# Study guide: a minibinder against adenylate cyclase from Cyanophyceae

Target sequence: MLDNLCIDSRMWEQAGITYREGFLSTEADHTIRFRIAGSRGFLTIKTKTVGLSRTEFEFEIPCDRAKELLDQVCEQPQIEKIRYRIPQGDVIWEVDEFLAGNQGLILAEVELQDEAQQVVLPDWIGTEVSGDRRYYNSYLVKNPFTQW

Starting binder, the first template: REEVVTEEDREEAREALRELPDIVNPRHRAVMREFVREILGALDAGGLPLRLRRRRDGRYRLRALVR

Folding the sequences together gives this model.
């Protein structure tokens, strides 16, 4: 009956965690991001790609400090979303329901053990966008989905 | 995929923190300088959780729109 509204009728609403994240503008070869996920704060530093790899350092920091830095030194606008963790077989899907300037965008992501891992796709999975940079948070922060 | 964090990795993380870009607004610069000093201190004391992820250009993620 509600196939086209499945995400609203699923247990997902009961388990969602609110995310807020923002970026420092850098001219160097680093990416700096602050994030609040529920009551937890994080700082992430991403190095430039070296050869075929890129290193991410994630520091868990006091949430109130993350909020201060998001408010004081991060660029605007910022990403706001609700993240749901949905077990499906042997994997856990992370489904992001974007808010504010990106409202209407819902993205699902699953991390695989390796490139060959087979995943049975749930019915609610649509077009794959894995390599489409328009759906990256770094793009969306400067090009809100509502303005596409 | 998370990796075990070595002392070499911790030193790399410290260097990444020290190399934050110049921030044009002097007040923002002061805030970030103090914060970096705080984080470096916590990292040296071993009381700051740090996770590391090395991503190869291989595709360990599937991303899709939800219908």
């Amino acid at each position: 009956m509600l196939d086209n509204l499945c995400i609203d009728s699923r247990m997902w609403e009961q388990a969602g965690i609110t995310y807020r994240e923002g970026f420092l503008s850098t001219e160097a070869d680093h990416t700096i991001r602050f994030r609040i996920a529920g009551s937890r704060g994080f700082l992430t530093i991403k190095t430039k790609t070296v050869g075929l790899s890129r290193t991410e350092f994630e520091f868990e920091i006091p949430c109130d400090r993350a909020k201060e830095l998001l408010d004081q030194v991060c660029e605007q606008p910022q990403i706001e979303k609700i993240r749901y963790r949905i077990p499906q077989g042997d994997v856990i899907w992370e489904v992001d329901e974007f808010l504010a300037g990106n409202q209407g965008l819902i993205l699902a992501e699953v991390e695989l053990q390796d490139e060959a891992q087979q995943v049975v796709l749930p019915d609610w999975i649509g077009t794959e966008v894995s390599g489409d940079r328009r759906y990256y948070n770094s793009y969306l922060v400067k090009n809100p989905f509502t303005q596409w | 995929r998370e990796e075990v964090v070595t002392e070499e990795d911790r030193e790399e993380a410290r260097e990444a923190l020290r190399e934050l870009p110049d921030i044009v607004n002097p007040r923002h610069r002061a805030v970030m300088r103090e914060f970096v000093r705080e984080i470096l201190g916590a990292l040296d004391a071993g009381g700051l959780p740090l996770r590391l992820r090395r991503r190869r250009d291989g595709r360990y993620r599937l991303r899709a729109l939800v219908r």

Everything said here about structure and binding comes from computational prediction, not from measurement.

## 1. I23S and R55Y

The first variant carries two mutations: I23S, in a loop, and R55Y, in the binder's first strand. Does the pair help?

Result: Computed binding goes up, and both mutations enter the template. I23 has no steady target contact, whereas S23 hydrogen-bonds with the target's E27. R55 forms a salt bridge with the target's E56; Y55 gives that up and packs on the target's R54, keeping its backbone pairing there. A plausible reason is that position 23 goes from idle to engaged, but the two changes are not separated.

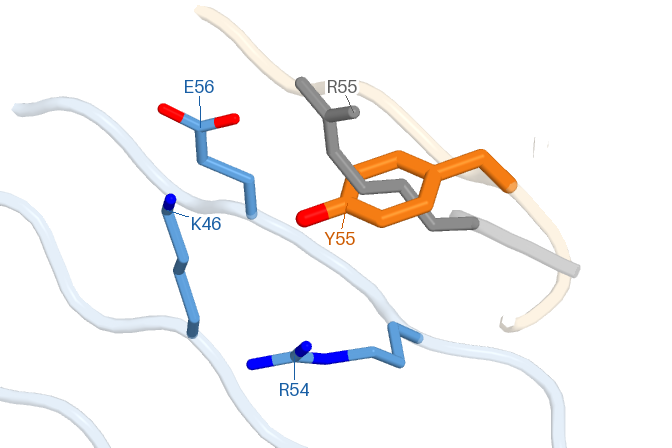
Close-up of R55Y, with the old side chain gray, the new one orange, and target residues K46, R54 and E56 blue. These views use one predicted model apiece and draw its polar contacts as dashes; the discussion ignores those that don't recur across predictions.

## 2. L17F and Y60L

L17F sits in the first helix and Y60L in the loop before the second strand. Is the larger ring at 17, with the smaller side chain at 60, an improvement?

Result: No; the variant is far inferior to the template by the score, so neither mutation is kept. L17 packs on the target's I45 and F59, while F17 touches L43 and I45 and loses F59. L60 keeps the backbone bond to the target's L112 but no longer packs on that residue. Phenylalanine may simply be too large for the space leucine fills, though the pair leaves the blame shared.

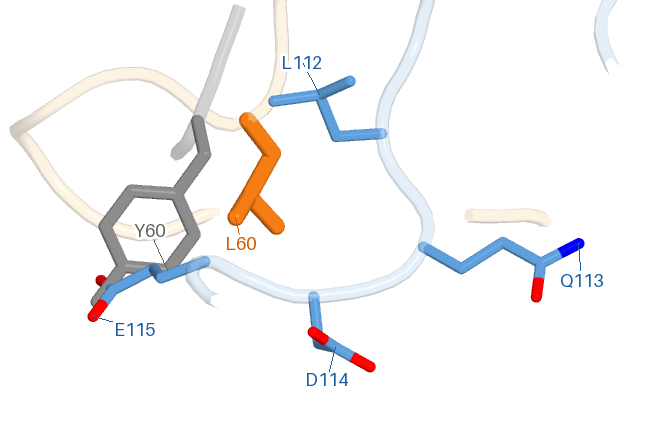
Close-up of Y60L with target residues L112, Q113, D114 and E115.

## 3. D9S, Y60D and L65V

This variant combines D9S in the first helix, Y60D in the loop, and L65V in the second strand. How does it compare with the template?

Result: It outperforms the template in silico, and all three mutations are carried forward. Residue 9 hardly meets the target either way. D60 loses the tyrosine's packing on the target's L112, D114 and E115 but keeps the backbone bond to L112. V65 keeps its backbone pairing with the target's G126 and T127 and its packing on Y135, giving up V129. Nearby, the binder's R59 now pairs with the target's E115. These contacts do not clearly explain the gain, and no single mutation can claim it.

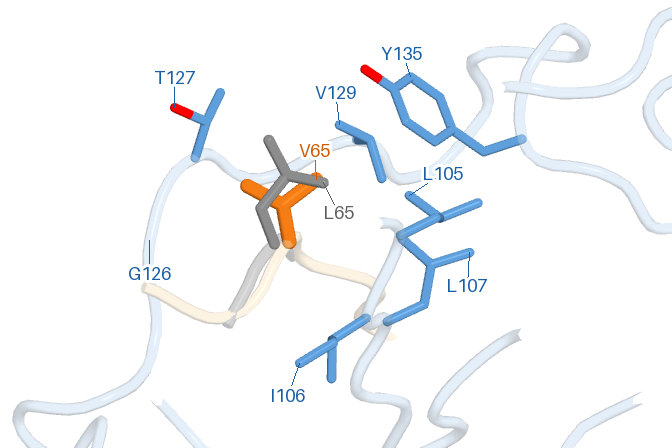
Close-up of L65V with target residues L105, I106, L107, G126, T127, V129 and Y135.

## 4. P49N, Y55P and V65L

P49N lies in the loop leading into the first strand, Y55P near that strand's end, and V65L in the second strand. What happens when all three change?

Result: Predicted binding is essentially unchanged, and the template stays as it was. N49 keeps the backbone bond to the target's E60 without the proline's packing. P55 loses the backbone pairing with the target's R54 but still packs on E56. L65 regains V129 and keeps its strand pairing. The likeliest reading is that the main strand contacts survive all three swaps.

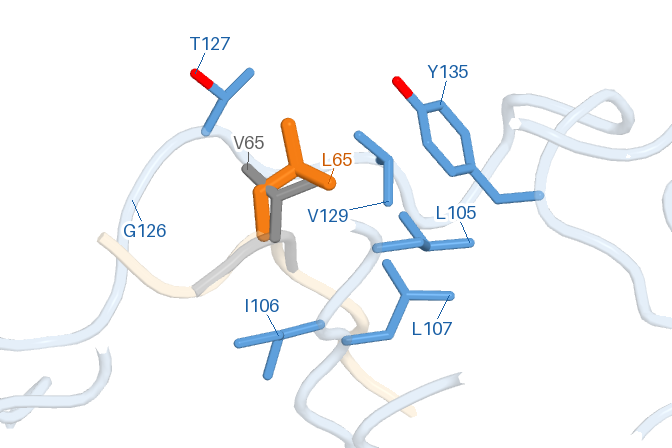
Close-up of V65L with target residues L105, I106, L107, G126, T127, V129 and Y135.

## 5. E2D, R54L and Y55F

E2D is near the binder's start; R54L and Y55F are neighbors in the first strand. Can the strand do with less polar side chains?

Result: Computed binding goes down, and the template is retained. R54 hydrogen-bonds with the target's T55 and packs on it; L54 makes only slight contact there. F55 keeps the backbone pairing with the target's R54 and the packing on E56, and residue 2 matters little to the contacts in either form. Leucine cannot replace arginine's polar bond, which may explain the drop, although the three mutations come together.

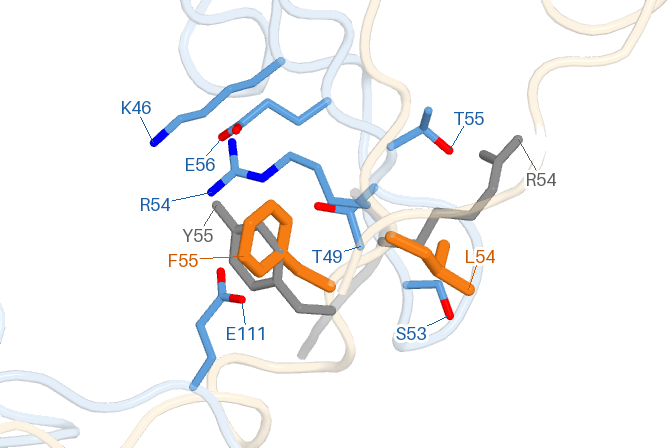
Close-up of Y55F and R54L with target residues K46, T49, S53, R54, T55, E56 and E111.

## 6. H28T and R59A

H28T is in the second helix and R59A in the loop between the strands. Does trimming both side chains cost anything?

Result: Predicted binding stays about level, so the mutations are not adopted. H28 hydrogen-bonds with the backbone of the target's Q72 and V73; T28 keeps only the packing on V73. A59 still touches the target's E115 but, being uncharged, cannot form the arginine's salt bridge. Both polar contacts look dispensable in the model, perhaps because they lie toward the edges of the interface.

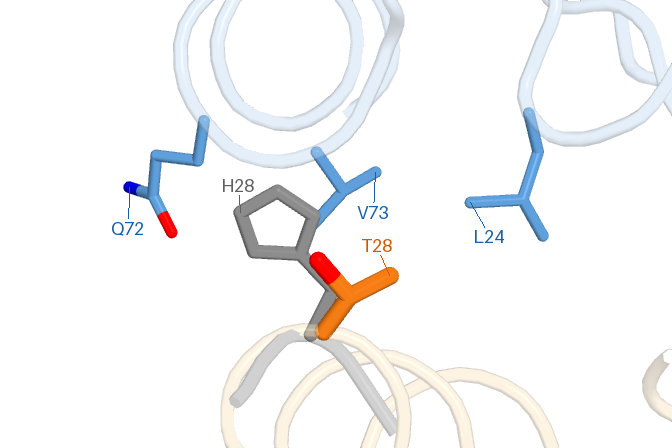
Close-up of H28T with target residues L24, Q72 and V73.

## 7. H28L, L50R and A64F

Here H28L changes the second helix, L50R the first strand and A64F the second strand. Does the interface accept all three?

Result: The variant underperforms the template badly in silico, and the template is kept. L50 packs on the target's F57 and F59; R50 loses both, gaining a salt bridge with E58 but coming near the positively charged R40. F64 keeps its backbone pairing with the target's A108 while spreading over W93, L121, I125, T127 and E128, where alanine touched only I125. A charge replacing a greasy contact and a ring replacing a tiny side chain are both plausible faults, and the trial cannot divide them.

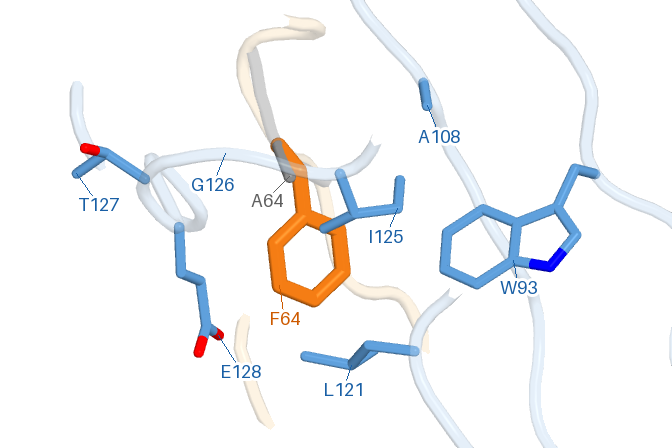
Close-up of A64F with target residues W93, A108, L121, I125, G126, T127 and E128.

## 8. F35L, E38A and Y55K

F35L and E38A are both in the second helix, and Y55K is in the first strand. Can the helix manage with smaller side chains?

Result: This variant is inferior by the score, and none of its mutations is kept. F35 packs on the target's F34, I61, R65 and L69, but L35 reaches only F34. A38 loses the salt bridge with the target's R65, while K55 gains one with E56. The weakened helix contacts probably outweigh that new charge pair, though F35L and E38A are not tested apart.

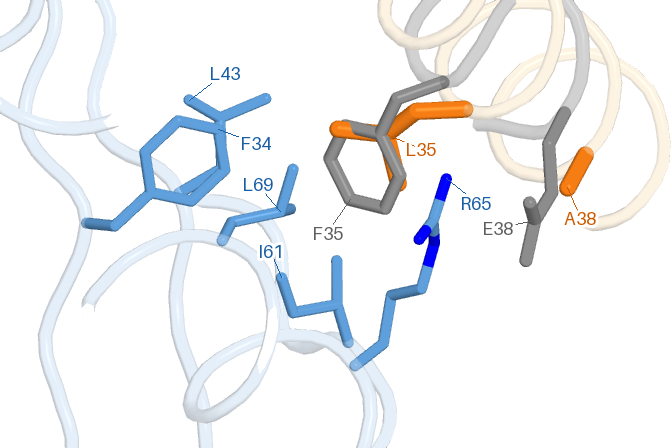
Close-up of F35L and E38A with target residues F34, L43, I61, R65 and L69.

## 9. R1G, I39L and R53F

R1G is at the start of the chain, I39L in the second helix and R53F in the first strand. Are the two arginines needed?

Result: The variant scores on a par with the template, which is therefore unchanged. G1 loses the arginine's hydrogen bonds to the backbone of the target's L112 and Q113. L39 packs on I61 just as isoleucine does. F53 gives up a salt bridge with the target's E111, yet keeps its backbone pairing with E56 and packs on it. That preserved pairing may be what matters most at 53.

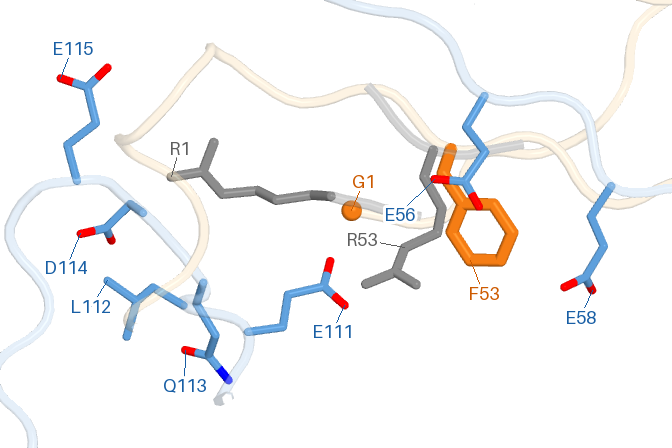
Close-up of R53F and R1G with target residues E56, E58, E111, L112, Q113, D114 and E115.

## 10. P49L and L62F

P49L sits just before the first strand and L62F in the second. Does a larger ring at 62 pay off?

Result: Predicted binding barely moves, and the template stands. L49 keeps the backbone bond to the target's E60. F62 keeps its pairing with V110 and its packing on W93, V110 and E128, adding L121 and I125. The extra contacts bring no visible benefit, and the contacts do not show why.

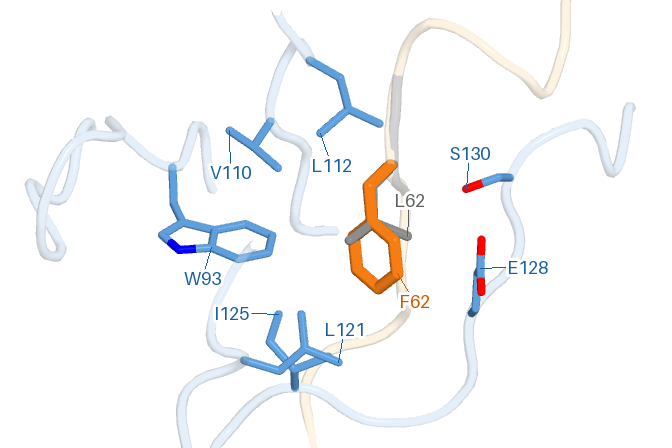
Close-up of L62F with target residues W93, V110, L112, L121, I125, E128 and S130.

## 11. V24I, Y55H and V65L

V24I is in the loop between the helices, Y55H in the first strand and V65L in the second. Do these fairly conservative changes shift the outcome?

Result: There is no real difference by the score, and the template carries on without them. I24 packs on the target's L24 as valine does. H55 keeps the backbone pairing with the target's R54 and swaps packing on E56 for a hydrogen bond. L65 again adds V129. Each replacement preserves the core of the old contact, which probably accounts for the level result.

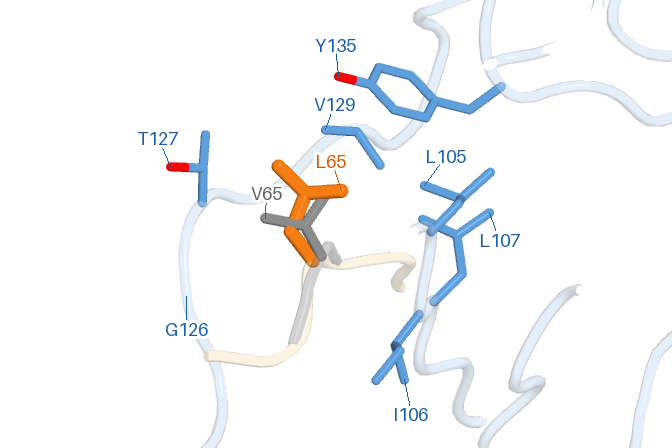
Close-up of V65L with target residues L105, I106, L107, G126, T127, V129 and Y135.

## 12. S23R, L62I and V65L

S23R changes the loop after the first helix; L62I and V65L are both in the second strand. Is a long, charged side chain at 23 any better than serine?

Result: Computed binding holds steady, so the template does not change. R23 leaves the target's E27 for H30 and I32, exchanging one set of contacts for another. I62 keeps the backbone pairing with V110 and gains L112 but loses W93. L65 behaves as a close stand-in for valine. Gains and losses seem to balance.

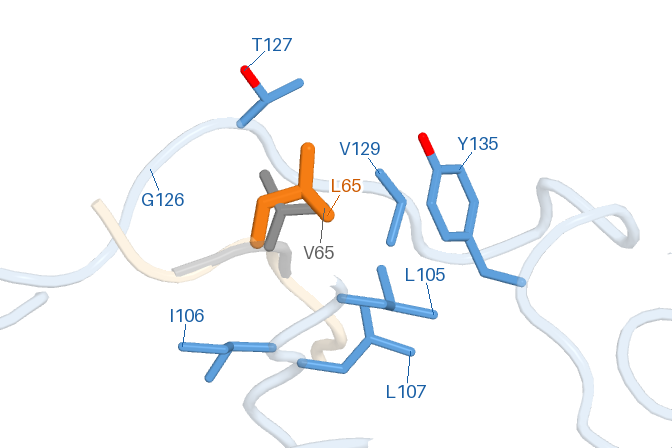
Close-up of V65L with target residues L105, I106, L107, G126, T127, V129 and Y135.

## 13. E19Y, Y55T and V65D

E19Y is in the loop after the first helix, Y55T in the first strand and V65D in the second. Can an acidic side chain stand at 65?

Result: By the score, this variant matches the template, which is retained. Y19 keeps its backbone bond to the target's H30 and packs on it. T55 keeps only the backbone pairing with the target's R54. D65 loses Y135, but its side chain hydrogen-bonds with the backbone of T127, and the strand pairing with G126 and T127 persists. That polar bond may offset the lost packing.

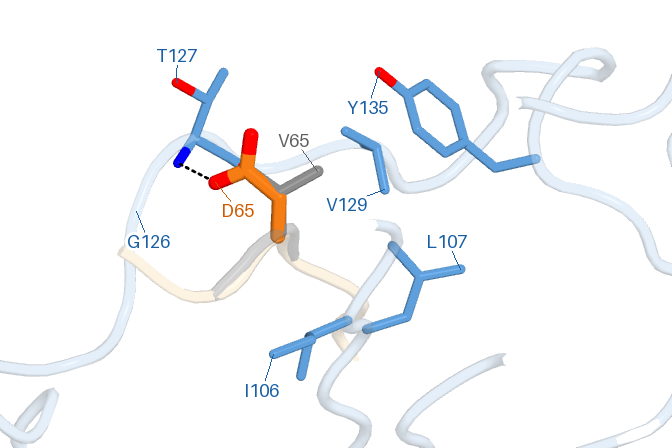
Close-up of V65D with target residues I106, L107, G126, T127, V129 and Y135.

## 14. R1G, S23L and D57N

R1G is at the chain's start, S23L in the loop after the first helix, and D57N in the loop between the strands. What does removing this much polarity do?

Result: Predicted binding is unchanged within the doubt of the comparison, and the mutations are dropped. G1 again loses the bonds to L112 and Q113. L23 trades the hydrogen bond with the target's E27 for packing on H30 and I32. N57, lacking aspartate's charge, loses the salt bridge with the target's R54. Greasy contact at 23 may make up for some of the polar losses.

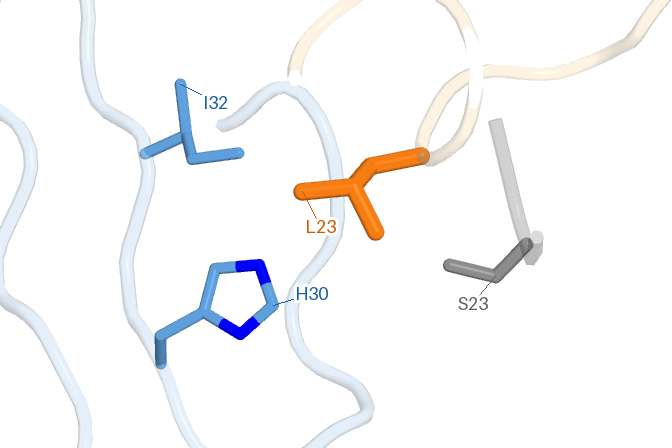
Close-up of S23L, the old binder laid onto the new pose, with target residues H30 and I32.

## 15. Y55R, D60E and V65L

Y55R is in the first strand, D60E in the loop and V65L in the second strand. Does arginine at 55, the starting residue, now make a difference?

Result: The variant and the template are nearly equal in silico, so the template remains. R55 forms salt bridges with the target's E56 and E111 in place of the tyrosine's packing. E60 keeps both the acidic charge and the backbone bond to L112, and L65 adds V129 once more. Position 55 seems able to use either charge or an aromatic ring.

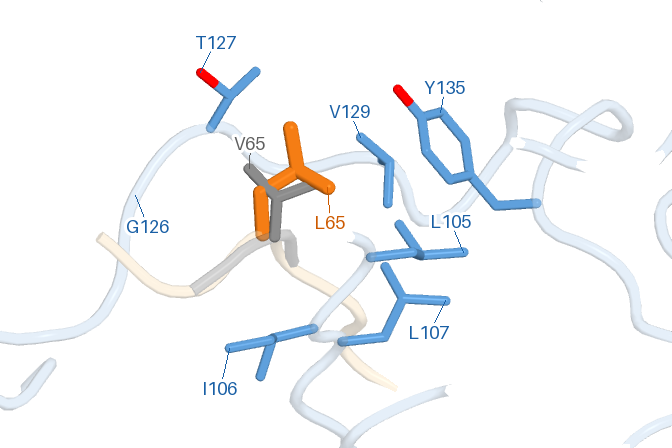
Close-up of V65L with target residues L105, I106, L107, G126, T127, V129 and Y135.

## 16. A13V, E19Y and R63Y

A13V is in the first helix, E19Y in the following loop and R63Y in the second strand. Can tyrosine replace arginine at 63?

Result: Computed binding falls far below the template's, and nothing is carried forward. V13 keeps alanine's contacts with F57 and F59, while Y19 loses its bond to H30. R63 has a salt bridge with the target's E109 and backbone pairing with V129 and S130. Y63 loses all of these, pairing with A108 and packing on W93, L121, I125, T127 and E128 instead. The missing charge pair and altered strand pairing are likely causes, though not isolated ones.

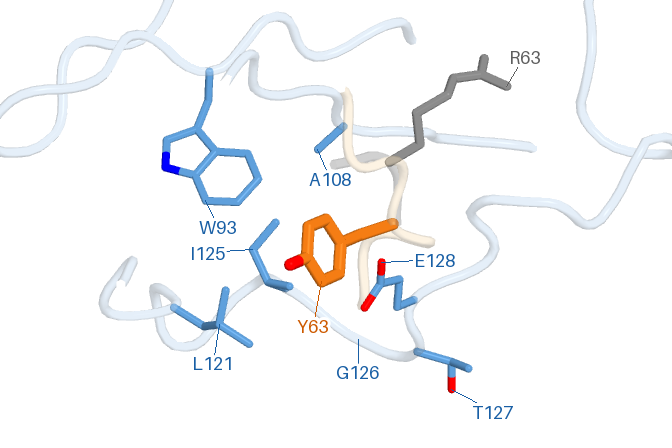
Close-up of R63Y with target residues W93, A108, L121, I125, G126, T127 and E128.

## 17. M32F, R56K and D60R

M32F is in the second helix; R56K and D60R are in the loop between the strands. Does the helix gain from an aromatic ring?

Result: The variant is far inferior by the score, and the template is left alone. F32 keeps methionine's contacts with the target's L24 and F34 and adds L69 and V73. K56 has no steady contact, and R60 retains the backbone bond to L112. Elsewhere, the binder's L17 loses I45 and E19 loses H30. The listed contacts do not explain so large a drop; a rigid ring fitting poorly at 32 is only a possibility.

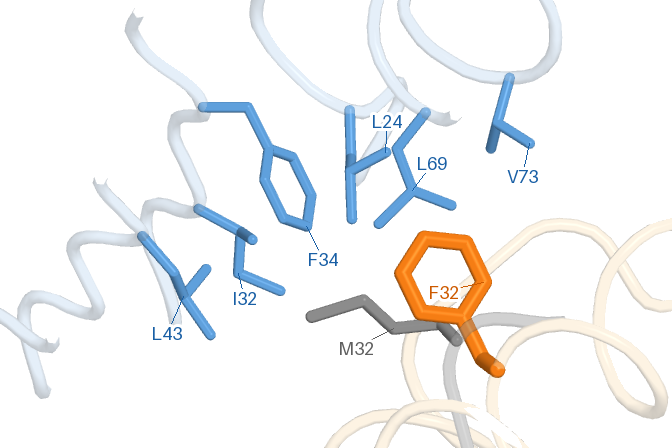
Close-up of M32F with target residues L24, I32, F34, L43, L69 and V73.

## 18. S23R, P49N and V65L

S23R is in the loop after the first helix, P49N before the first strand and V65L in the second strand. Does this combination surpass the template?

Result: It neither gains nor loses appreciably in predicted binding, and the template stays. R23 forms a salt bridge with the target's E27 and reaches H30 and I32. N49 keeps the backbone bond to E60 and adds a side-chain one. L65 picks up V129. These added contacts may be offset by losses elsewhere, including the binder's L17 from I45.

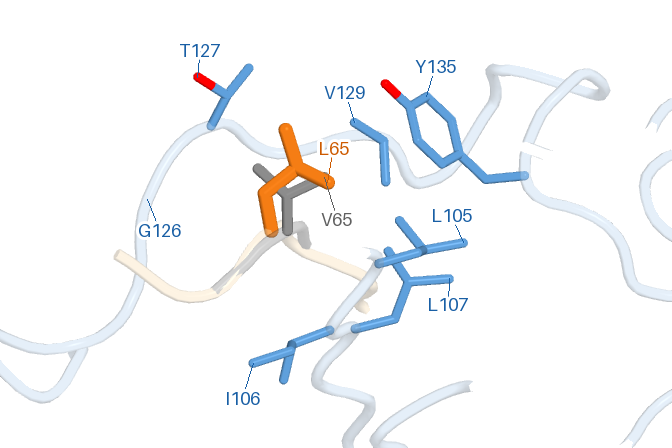
Close-up of V65L with target residues L105, I106, L107, G126, T127, V129 and Y135.

## The best design and what this target wants

The overall best is the variant from trial 3, which carries I23S, R55Y, D9S, Y60D and L65V. Its predicted binding is far better than the starting design's.

Final binder: REEVVTEESREEAREALRELPDSVNPRHRAVMREFVREILGALDAGGLPLRLRRYRDGRDRLRAVVR

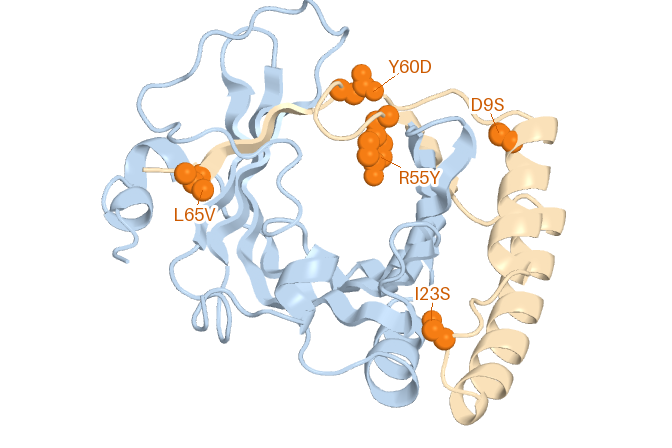
The whole final complex, target pale blue and binder pale orange, with the side chains that differ from the start as orange spheres.

The predictions favor a binder whose two strands pair with the target's exposed strands. Binder residues 49 to 55 run along the target's R54 to E60, and residues 62 to 67 pair with I106, A108 and V110 on one side and with the stretch from W124 to S130 on the other. Where that backbone pairing persists, side chains can often vary: 65 accepts valine, leucine or aspartate, 62 accepts leucine, isoleucine or phenylalanine, and 49 accepts proline, asparagine or leucine, all at about the same score.

The helices call for nonpolar side chains that fit the greasy surface of L24, F34, I45, F57, F59 and I61. The predictions favor leucine at 17, methionine at 32 and phenylalanine at 35. Changing each coincides with a loss, but always alongside other mutations. In the strands, leucine at 50 and small alanine at 64 look equally worth keeping, with the same caution.

Charge is best placed opposite its partner: R63 facing the target's E109, and E38 facing R65. R54, which bonds with T55, also looks useful. Other polar contacts, such as those of R1, R53 and R59, appear replaceable. Position 23 tolerates serine, arginine or leucine, all of which touch the target, and 55 tolerates several types. At 60, aspartate or glutamate is the safer choice, though the contacts do not say why.

What the predictions advise against is adding bulk at 17, 32 or 64, putting a charge at 50, or removing the one at 63. Since none of these was tested alone, each is a caution rather than a rule.